The starting design, a 74-residue minibinder, lay with its first helix across the strands and loops of an S1 motif domain-containing protein from Paenibacillus. All structures and binding effects described here were computed, not measured.

Target sequence: MEYYRLRFEESDENYYFEIDDDRNVLRQVIEDEEHWVVSSRPDEELHFCLYEQDFDQSMDGADGEDISREQFEQVWAQAMQPYRKGWERVKSHYKPGDKVTGVVEVSYPQGIILSLPNDAFGIVADDECAQFVPVEHRYPGHMLKTVVTGFDEVNDWVKLSCRPG

Starting design: MKEEGMSPEEKLKHYKIKLMRRIMVMLHISKKQLKSIVEAAKEDEEKAREMLSEYAKKSPSFEAFFEAILEIAQ

Modelled complex:
């Protein structure tokens, strides 16, 4: 796992990335002095957005540097802070075994992100869900019937399965 | 530069610059490439969609990027 920061002086922004061994970006923070965007939540402008290519450190107009995991985790925790109270409510509302219908929002390297009732977001693994749901029923906007299996405390996502009953 | 003290016109320009930067980063495309798509969007949305598809491939966020490009083009 690598951690990287890109600084753009022109826009006064910092972009922070968590990058796996396959060069997939798994987590991302956009730091703007007045407006932070975290990849685990939808942005008002770009919705769910994550760096979509194999990570390439070369960016025109950017100053890049490797950062430590600890530096990334501090930035991540700060970006997620506004959502912590809501996350405790979500964990109190859902429990393993609960049946919930979600709406497909986006596909990340971690899986398919769903919006759920009560301002919650869920995650279902692509390979697991493909066993039960045809691909044409897993596009953005489609509804998926799922079962809660647990919680992702890193991204504050409800873990879900497409497995019937 | 902070947005406080800007005119409405300056705020809109600043917003569009930041939105363009984010699209460039997310798709890993050049400013020239993105500007070409934005200019196309001003006259032919279907052409702009086709141009964006060249860079976004099977992007799960394609529609959000396209809507953002239409907004920049306005």
């Amino acid at each position: 796992m690598e951690y990287y920061r890109l600084r753009f002086e022109e826009s006064d922004e910092n972009y922070y990335f968590e990058i796996d061994d396959d060069r997939n970006v798994l987590r991302q923070v956009i730091e703007d002095e007045e407006h932070w965007v975290v990849s685990s939540r939808p942005d008002e402008e770009l919705h769910f957005c994550l760096y979509e290519q194999d990570f390439d450190q070369s960016m025109d107009g950017a100053d890049g540097e490797d950062i430590s995991r600890e530096q990334f985790e501090q930035v991540w925790a700060q970006a997620m802070q506004p959502y912590r109270k809501g996350w405790e409510r979500v964990k109190s509302h859902y429990k393993p075994g609960d049946k919930v219908t979600g709406v497909v929002e986006v596909s990340y390297p971690q899986g398919i992100i769903l919006s759920l009732p009560n301002d919650a977001f869920g995650i279902v693994a692509d390979d697991e869900c493909a066993q039960f749901v045809p691909v044409e029923h897993r596009y953005p906007g489609h509804m998926l019937k799922t079962v809660v299996t647990g919680f992702d405390e890193v991204n504050d996502w409800v873990k879900l399965s497409c497995r019937p009953g | 530069m902070k947005e406080e003290g800007m005119s409405p016109e300056e705020k809109l320009k600043h917003y569009k610059i930041k939105l363009m930067r984010r699209i460039m980063v997310m798709l890993h495309i050049s400013k020239k490439q993105l500007k070409s798509i934005v200019e196309a969007a001003k006259e032919d949305e279907e052409k702009a969609r086709e141009m964006l598809s060249e860079y976004a491939k099977k992007s799960p966020s394609f529609e959000a990027f396209f809507e953002a490009i239409l907004e920049i083009a306005q």

Along that helix, Lys18, Arg21 and Arg22 formed salt bridges with the target's Asp32, Glu10 and Glu13, respectively, while Val25 and Met26 rested against target Tyr15. Just beyond it, His28 hydrogen-bonded to target Tyr51 and Asp56. A later loop and the fourth helix added contacts around target Leu46, Glu52 and Val106.

In the first trial, with Arg21 changed to Tyr, the binder was expected to bind much more tightly. The arginine had lain against target Phe8 while pairing with Glu10. The tyrosine kept both partners, exchanged the salt bridge for a hydrogen bond, and also reached target Ser11. An aromatic ring probably suited the surface beside Phe8 better than a flexible charged chain. This variant became the parent sequence, the best so far and the basis for further changes.

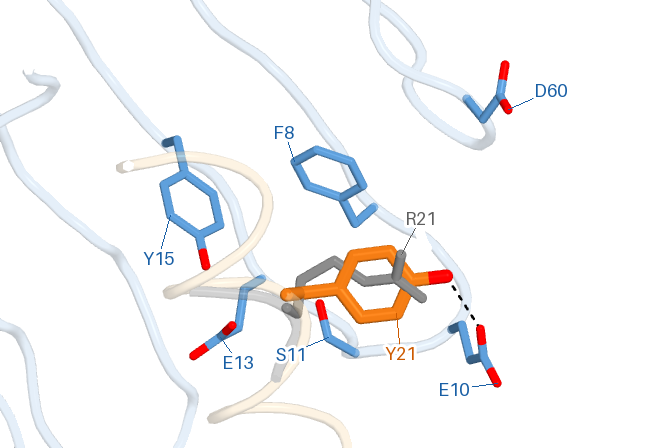
Arg21 to Tyr beside target Phe8, Glu10 and Ser11, with the old side chain gray, the new one orange and target residues blue. These views use one predicted model apiece and draw its polar contacts as dashes; the discussion ignores those that don't recur across predictions.

As a result of Met1 to Ser, Glu3 to Tyr, Met26 to Lys and Glu71 to Lys, predicted affinity increased. Lys26 gave up the methionine's packing against target Tyr15, Gln28 and Leu50, but formed a salt bridge with Glu52 and hydrogen bonds to the backbone of Leu46 and Phe48. Ser1 hydrogen-bonded to target Glu33, Tyr3 removed a negative charge beside target Glu34, and Lys71 paired with target Glu45. The set plausibly matched the acidic surface better, and all four changes were kept.

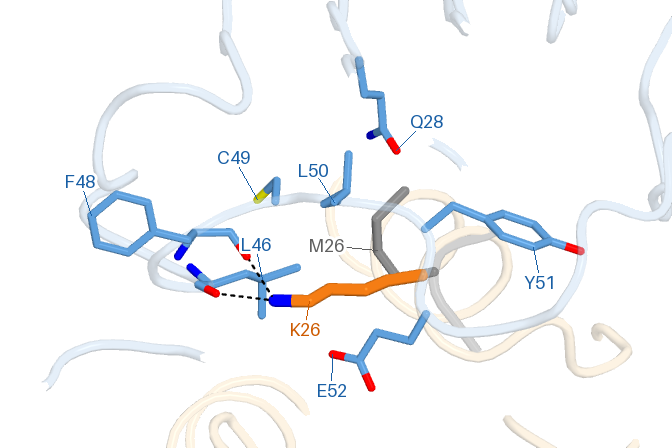
Met26 to Lys, with target Gln28, Leu46, Phe48 and Glu52.

Modelled binding after Ser1 to Asn, Ile17 to Arg and Arg22 to Lys was better than that of the parent sequence. Asn1 preserved the hydrogen bond to target Glu33, and Arg17 added a salt bridge to target Glu10. In the first helix, Lys22 left the arginine's partner, target Glu13, for Asp43 and Glu45, laying its chain along Ile30, Leu46 and Cys49. Either set of new charge pairs could have helped, and the three changes went forward together.

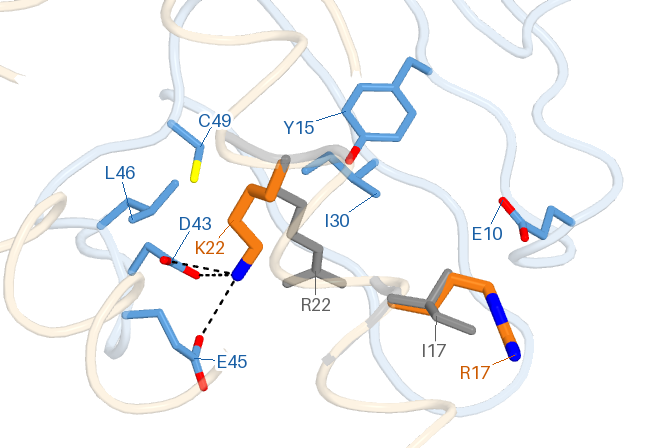
Arg22 to Lys and Ile17 to Arg, with target Glu10, Ile30, Asp43 and Glu45.

The next trial introduced Val25 to Ser and Ser61 to Ala, and computed affinity worsened sharply. Val25 had sat among target Phe8, Tyr15, Phe17 and Met59. The serine met target Tyr51 instead, with the binder in a different pose, while Ala61 lost only glancing loop contacts. Putting a small polar group at a hydrophobic patch seemed the likelier cause. Neither change was kept.

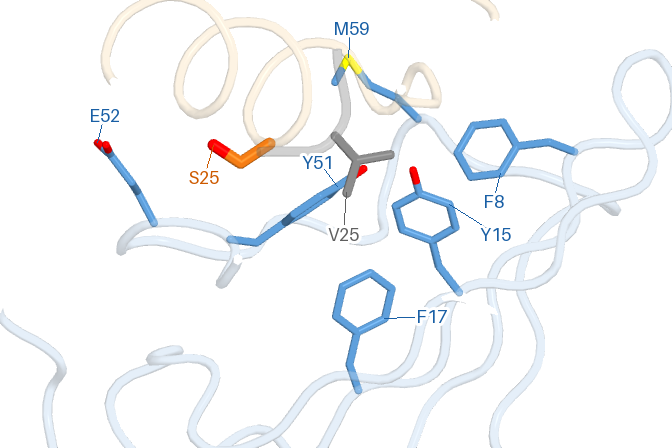
Val25 to Ser, with target Phe8, Tyr15, Phe17, Tyr51 and Met59.

For His14 to Gly, Pro60 to Ile and Ala68 to Phe, the binding prediction was strongly unfavorable. Gly14 lost the histidine's contact with target Ser11, and Lys22 shifted from target Asp43 to Glu13. Yet Ile60 added target Pro140, and Phe68 settled against target Glu45 and Leu46, so contacts alone explained the drop poorly. Placing glycine in a helix and removing a loop proline may have loosened the binder. The parent sequence stood.

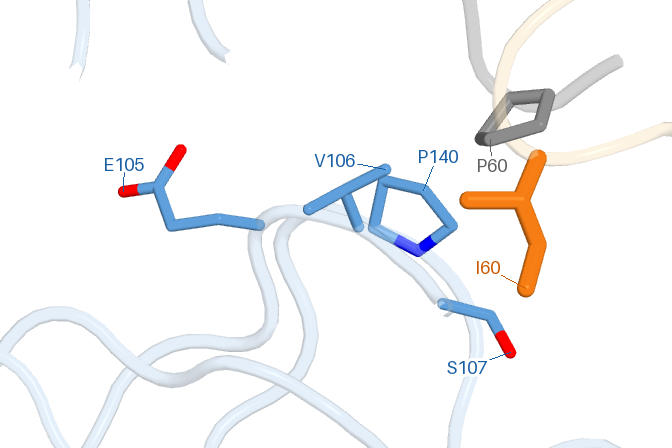
Pro60 to Ile, with target Val106, Ser107 and Pro140.

With Arg17 to Leu and Phe65 to Ile, the binder was expected to bind more tightly. Leu17 still lay against target Glu10 and Ser11, without the salt bridge. In the fourth helix, Ile65 only grazed target Leu46, where the phenylalanine had packed against both Leu46 and Glu52. Although Met24 gained contact with target Met59, these shifts did not clearly account for the gain. Both changes entered the parent sequence.

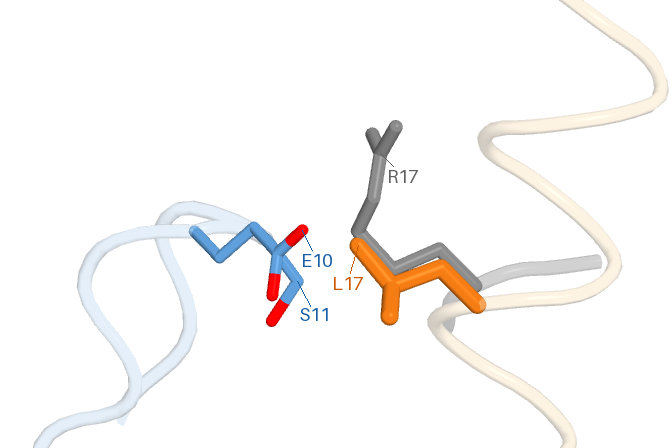
Arg17 to Leu, with target Glu10 and Ser11.

When the binder's Tyr15 was changed to Asn, predicted affinity held. The tyrosine had reached from the first helix to pack against target Glu45 and hydrogen-bond to it, whereas the shorter asparagine made no lasting contact. That interaction was apparently dispensable, perhaps because water could satisfy the carboxylate about as well. The parent sequence kept its tyrosine.

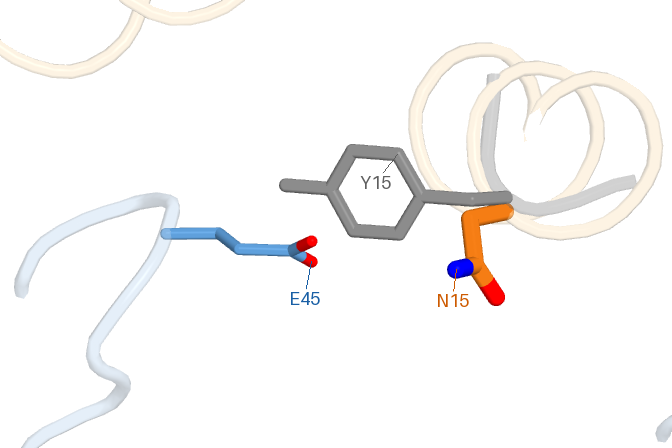
Binder Tyr15 to Asn, with target Glu45.

Modelled binding after Tyr3 to Phe was on par with that of the parent sequence. In the N-terminal loop, the tyrosine had only brushed target Ser11, Glu33 and Glu34, and the phenylalanine rested against Glu34. The hydroxyl seemed to contribute little, and the change was not adopted.

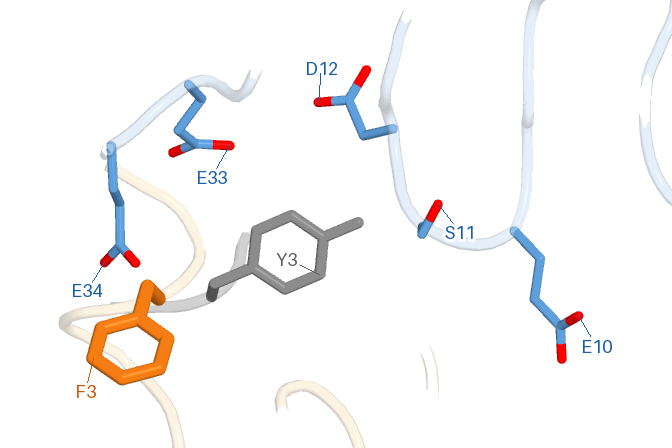
Tyr3 to Phe, with target Ser11, Glu33 and Glu34.

Next came Tyr21 to Lys, Ile23 to Tyr and Leu27 to Gln, and computed affinity worsened greatly. The variant could not be placed reliably, so its contacts were unknown. In the parent sequence, Tyr21 had covered target Phe8 and Ser11, Ile23 had met target Leu46, and Leu27 had hardly engaged. Losing the ring at 21 or disturbing the first helix's hydrophobic packing could each have hurt. The set was discarded.

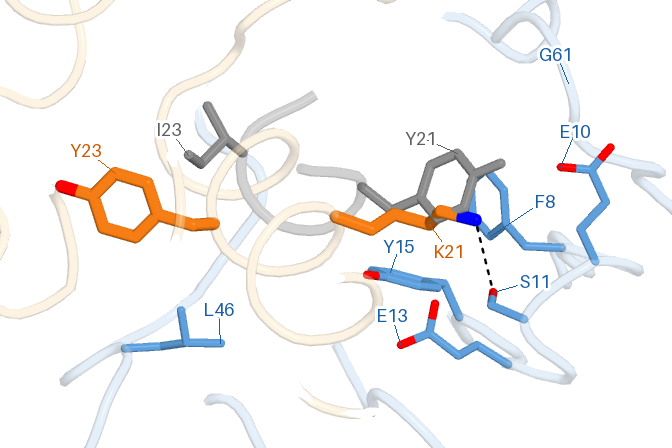
Tyr21 to Lys and Ile23 to Tyr, with target Phe8, Glu10, Ser11 and Leu46.

For Leu19 to Ala, Lys22 to Arg, Lys26 to Ala and Leu27 to Tyr, the predicted effect on binding was very unfavorable. Ala26 retained the main-chain hydrogen bond to target Glu52, but lost the lysine's salt bridge and its bond to the backbone of target Phe48. Arg22 paired with target Glu13 and Asp32 in place of Asp43 and Glu45. Ala19 no longer reached target Glu45, and Tyr27 remained peripheral. Together the changes probably weakened the hold on the target loop running from Asp43 to Glu52, and none was retained.

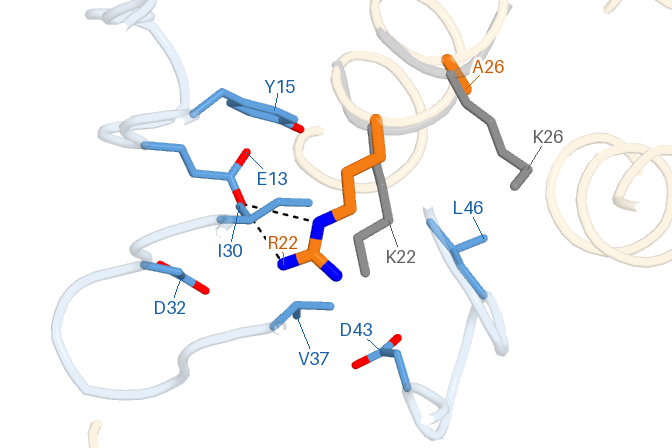
Lys22 to Arg and Lys26 to Ala, with target Glu13, Asp32, Asp43 and Leu46.

With Tyr21 to Phe, the binder was expected to bind about as tightly as before. The phenylalanine packed against target Phe8, Glu10 and Ser11 but could not donate the tyrosine's hydrogen bond to Glu10. Taken with the first trial, this suggested that the ring mattered more than the hydroxyl. Tyr21 stayed in the parent sequence.

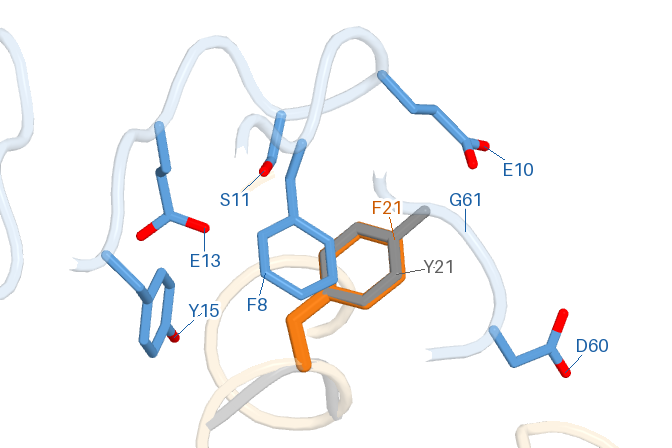
Tyr21 to Phe, with target Phe8, Glu10 and Ser11.

As a result of the binder changes Tyr15 to Lys, Lys22 to Leu and Lys26 to Arg, predicted affinity fell steeply. Lys15 lost contact with target Glu45, a loss tolerated earlier with asparagine, and Arg26 reproduced the lysine's main polar contacts. Leu22 still lay against target Ile30, Leu46 and Cys49 but had no charge to offer Asp43 and Glu45. Those missing salt bridges were the likeliest explanation, though the trial did not isolate them. The parent sequence was unchanged.

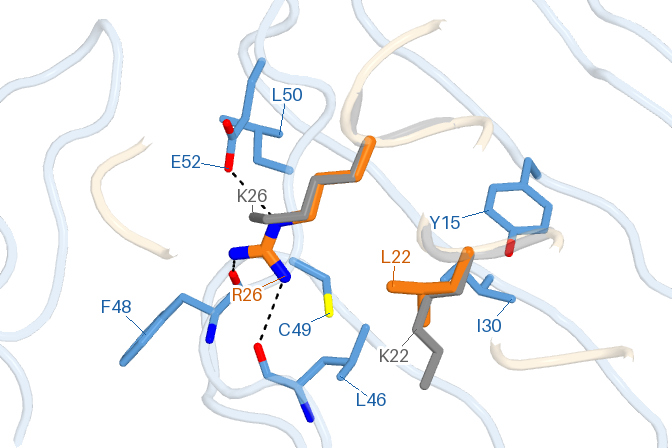
Lys26 to Arg and Lys22 to Leu, with target Ile30, Leu46, Phe48 and Glu52.

After Lys18 to Val, modelled binding roughly matched that of the parent sequence. The valine kept contact with target Glu13 but lost the salt bridge to Asp32, which the binder's Lys2 took over. This exchange between helix and N-terminal loop may have cushioned the loss. The change was not carried forward.

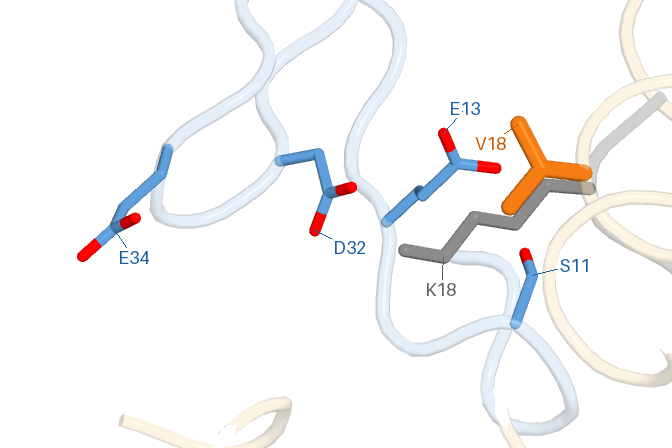
Lys18 to Val, with target Glu13 and Asp32.

Another trial combined Tyr21 to Phe, Lys22 to Glu, Lys26 to Glu and Ala64 to Glu, and computed affinity worsened severely. No dependable pose emerged. Phe21 had been neutral alone, which pointed to the glutamates. Two replaced lysines that had paired with target Asp43, Glu45 and Glu52, and the third replaced an alanine lying against target Leu46. Repulsion from the acidic loop was a reasonable inference, and the variant was dropped.

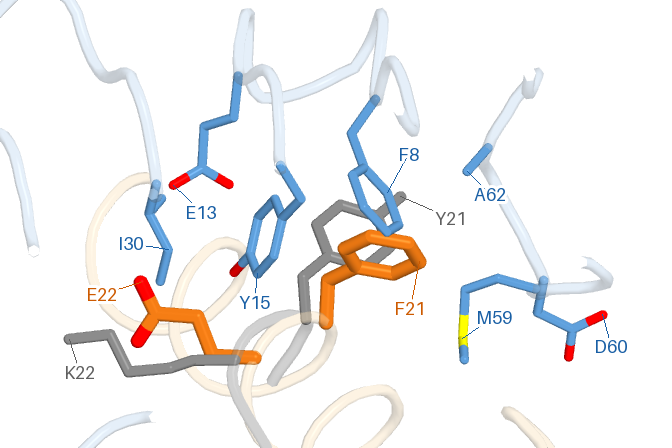
Tyr21 to Phe and Lys22 to Glu, laid onto the parent sequence's pose, with target Phe8, Glu13, Tyr15 and Ile30.

For Tyr3 to Val, Lys18 to Glu, Lys26 to Gln and Leu27 to Phe, the binding prediction was strongly unfavorable, and the binder's placement was uncertain. Positions 3 and 27 had made only faint contacts. In the old pose, however, Glu18 would have faced target Glu13 and Asp32, and neutral Gln26 could not have formed the salt bridge with target Glu52. A poorer charge match probably contributed. These changes were set aside.

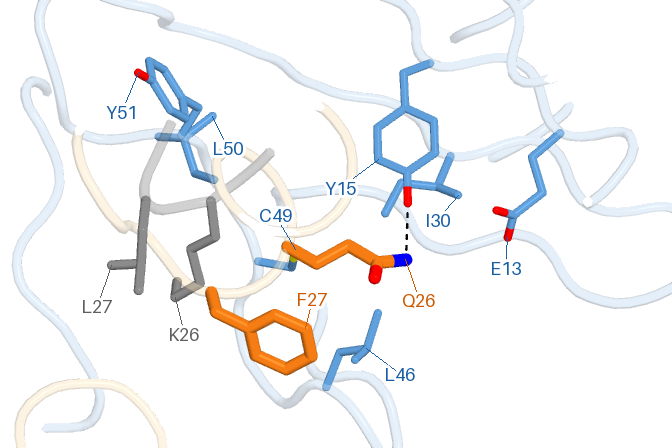
Lys26 to Gln and Leu27 to Phe, with target Tyr15, Leu46, Cys49 and Tyr51.

With Lys18 to Ala, Leu19 to Phe, Lys22 to Glu and Ala68 to Leu, the binder was expected to bind far less tightly. There was no trustworthy pose from which to read new contacts. Since valine had been tolerated at 18, charge reversal at 22, beside target Asp43 and Glu45, was the stronger suspect. The larger side chains at 19 and 68 might also have crowded target Glu45 and Leu46. The parent sequence was retained.

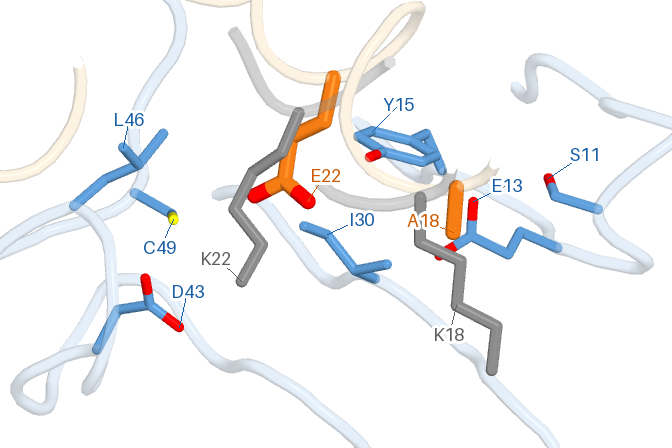
Lys22 to Glu and Lys18 to Ala, laid onto the parent sequence's pose, with target Glu13, Ile30, Asp43 and Leu46.

As a result of Lys22 to Tyr and Ser61 to Tyr, predicted affinity decreased greatly, and the complex could not be modelled with confidence. Tyr22 lacked the charge that had engaged target Asp43 and Glu45. Tyr61 put a large ring where a small loop residue had skimmed target Leu46, His47 and Phe48. Lost charge pairing, crowding or both may have been responsible, and neither change was kept.

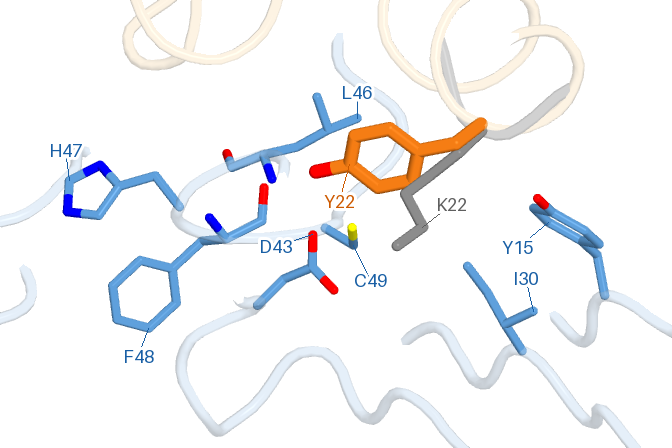
Lys22 to Tyr, laid onto the parent sequence's pose, with target Ile30, Asp43, Leu46 and Cys49.

The best design of the series was therefore the one from the sixth trial, predicted to bind far better than the start. It differed from the starting design in carrying Asn1, Tyr3, Leu17, Tyr21, Lys22, Lys26, Ile65 and Lys71.

Final design: NKYEGMSPEEKLKHYKLKLMYKIMVKLHISKKQLKSIVEAAKEDEEKAREMLSEYAKKSPSFEAIFEAILKIAQ

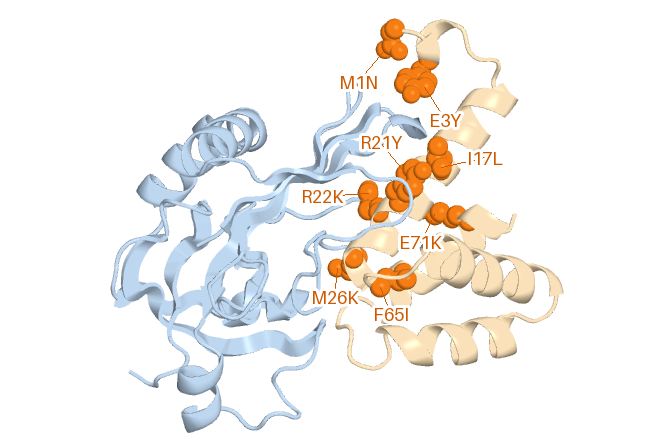
The final complex, with the target pale blue, the binder pale orange and side chains that differ from the start as orange spheres.

Against this target, the predictions favored a helix that offered nonpolar side chains to the aromatic patch and positive ones to the adjacent acidic loop. The clearest preference was for an aromatic ring, Tyr or Phe, at binder position 21 beside target Phe8. Evidence from combined changes also favored a hydrophobic residue such as Val at 25, Lys at 22 to reach target Asp43 and Glu45, and Lys at 26 to engage target Glu52 and the nearby backbone. His28 remained bonded to target Tyr51 and Asp56 in the final design but was never varied.

The binder's Tyr15, its charge at 18 and its hydroxyls at 3 and 21 each appeared dispensable. The predictions disfavored variants that put serine at 25 or replaced either lysine at 22 or 26, even with arginine, although other changes always came with these. Acidic residues facing the target's carboxylates were also to be avoided, since every variant that introduced one at 18, 22 or 26 lost a reliable pose.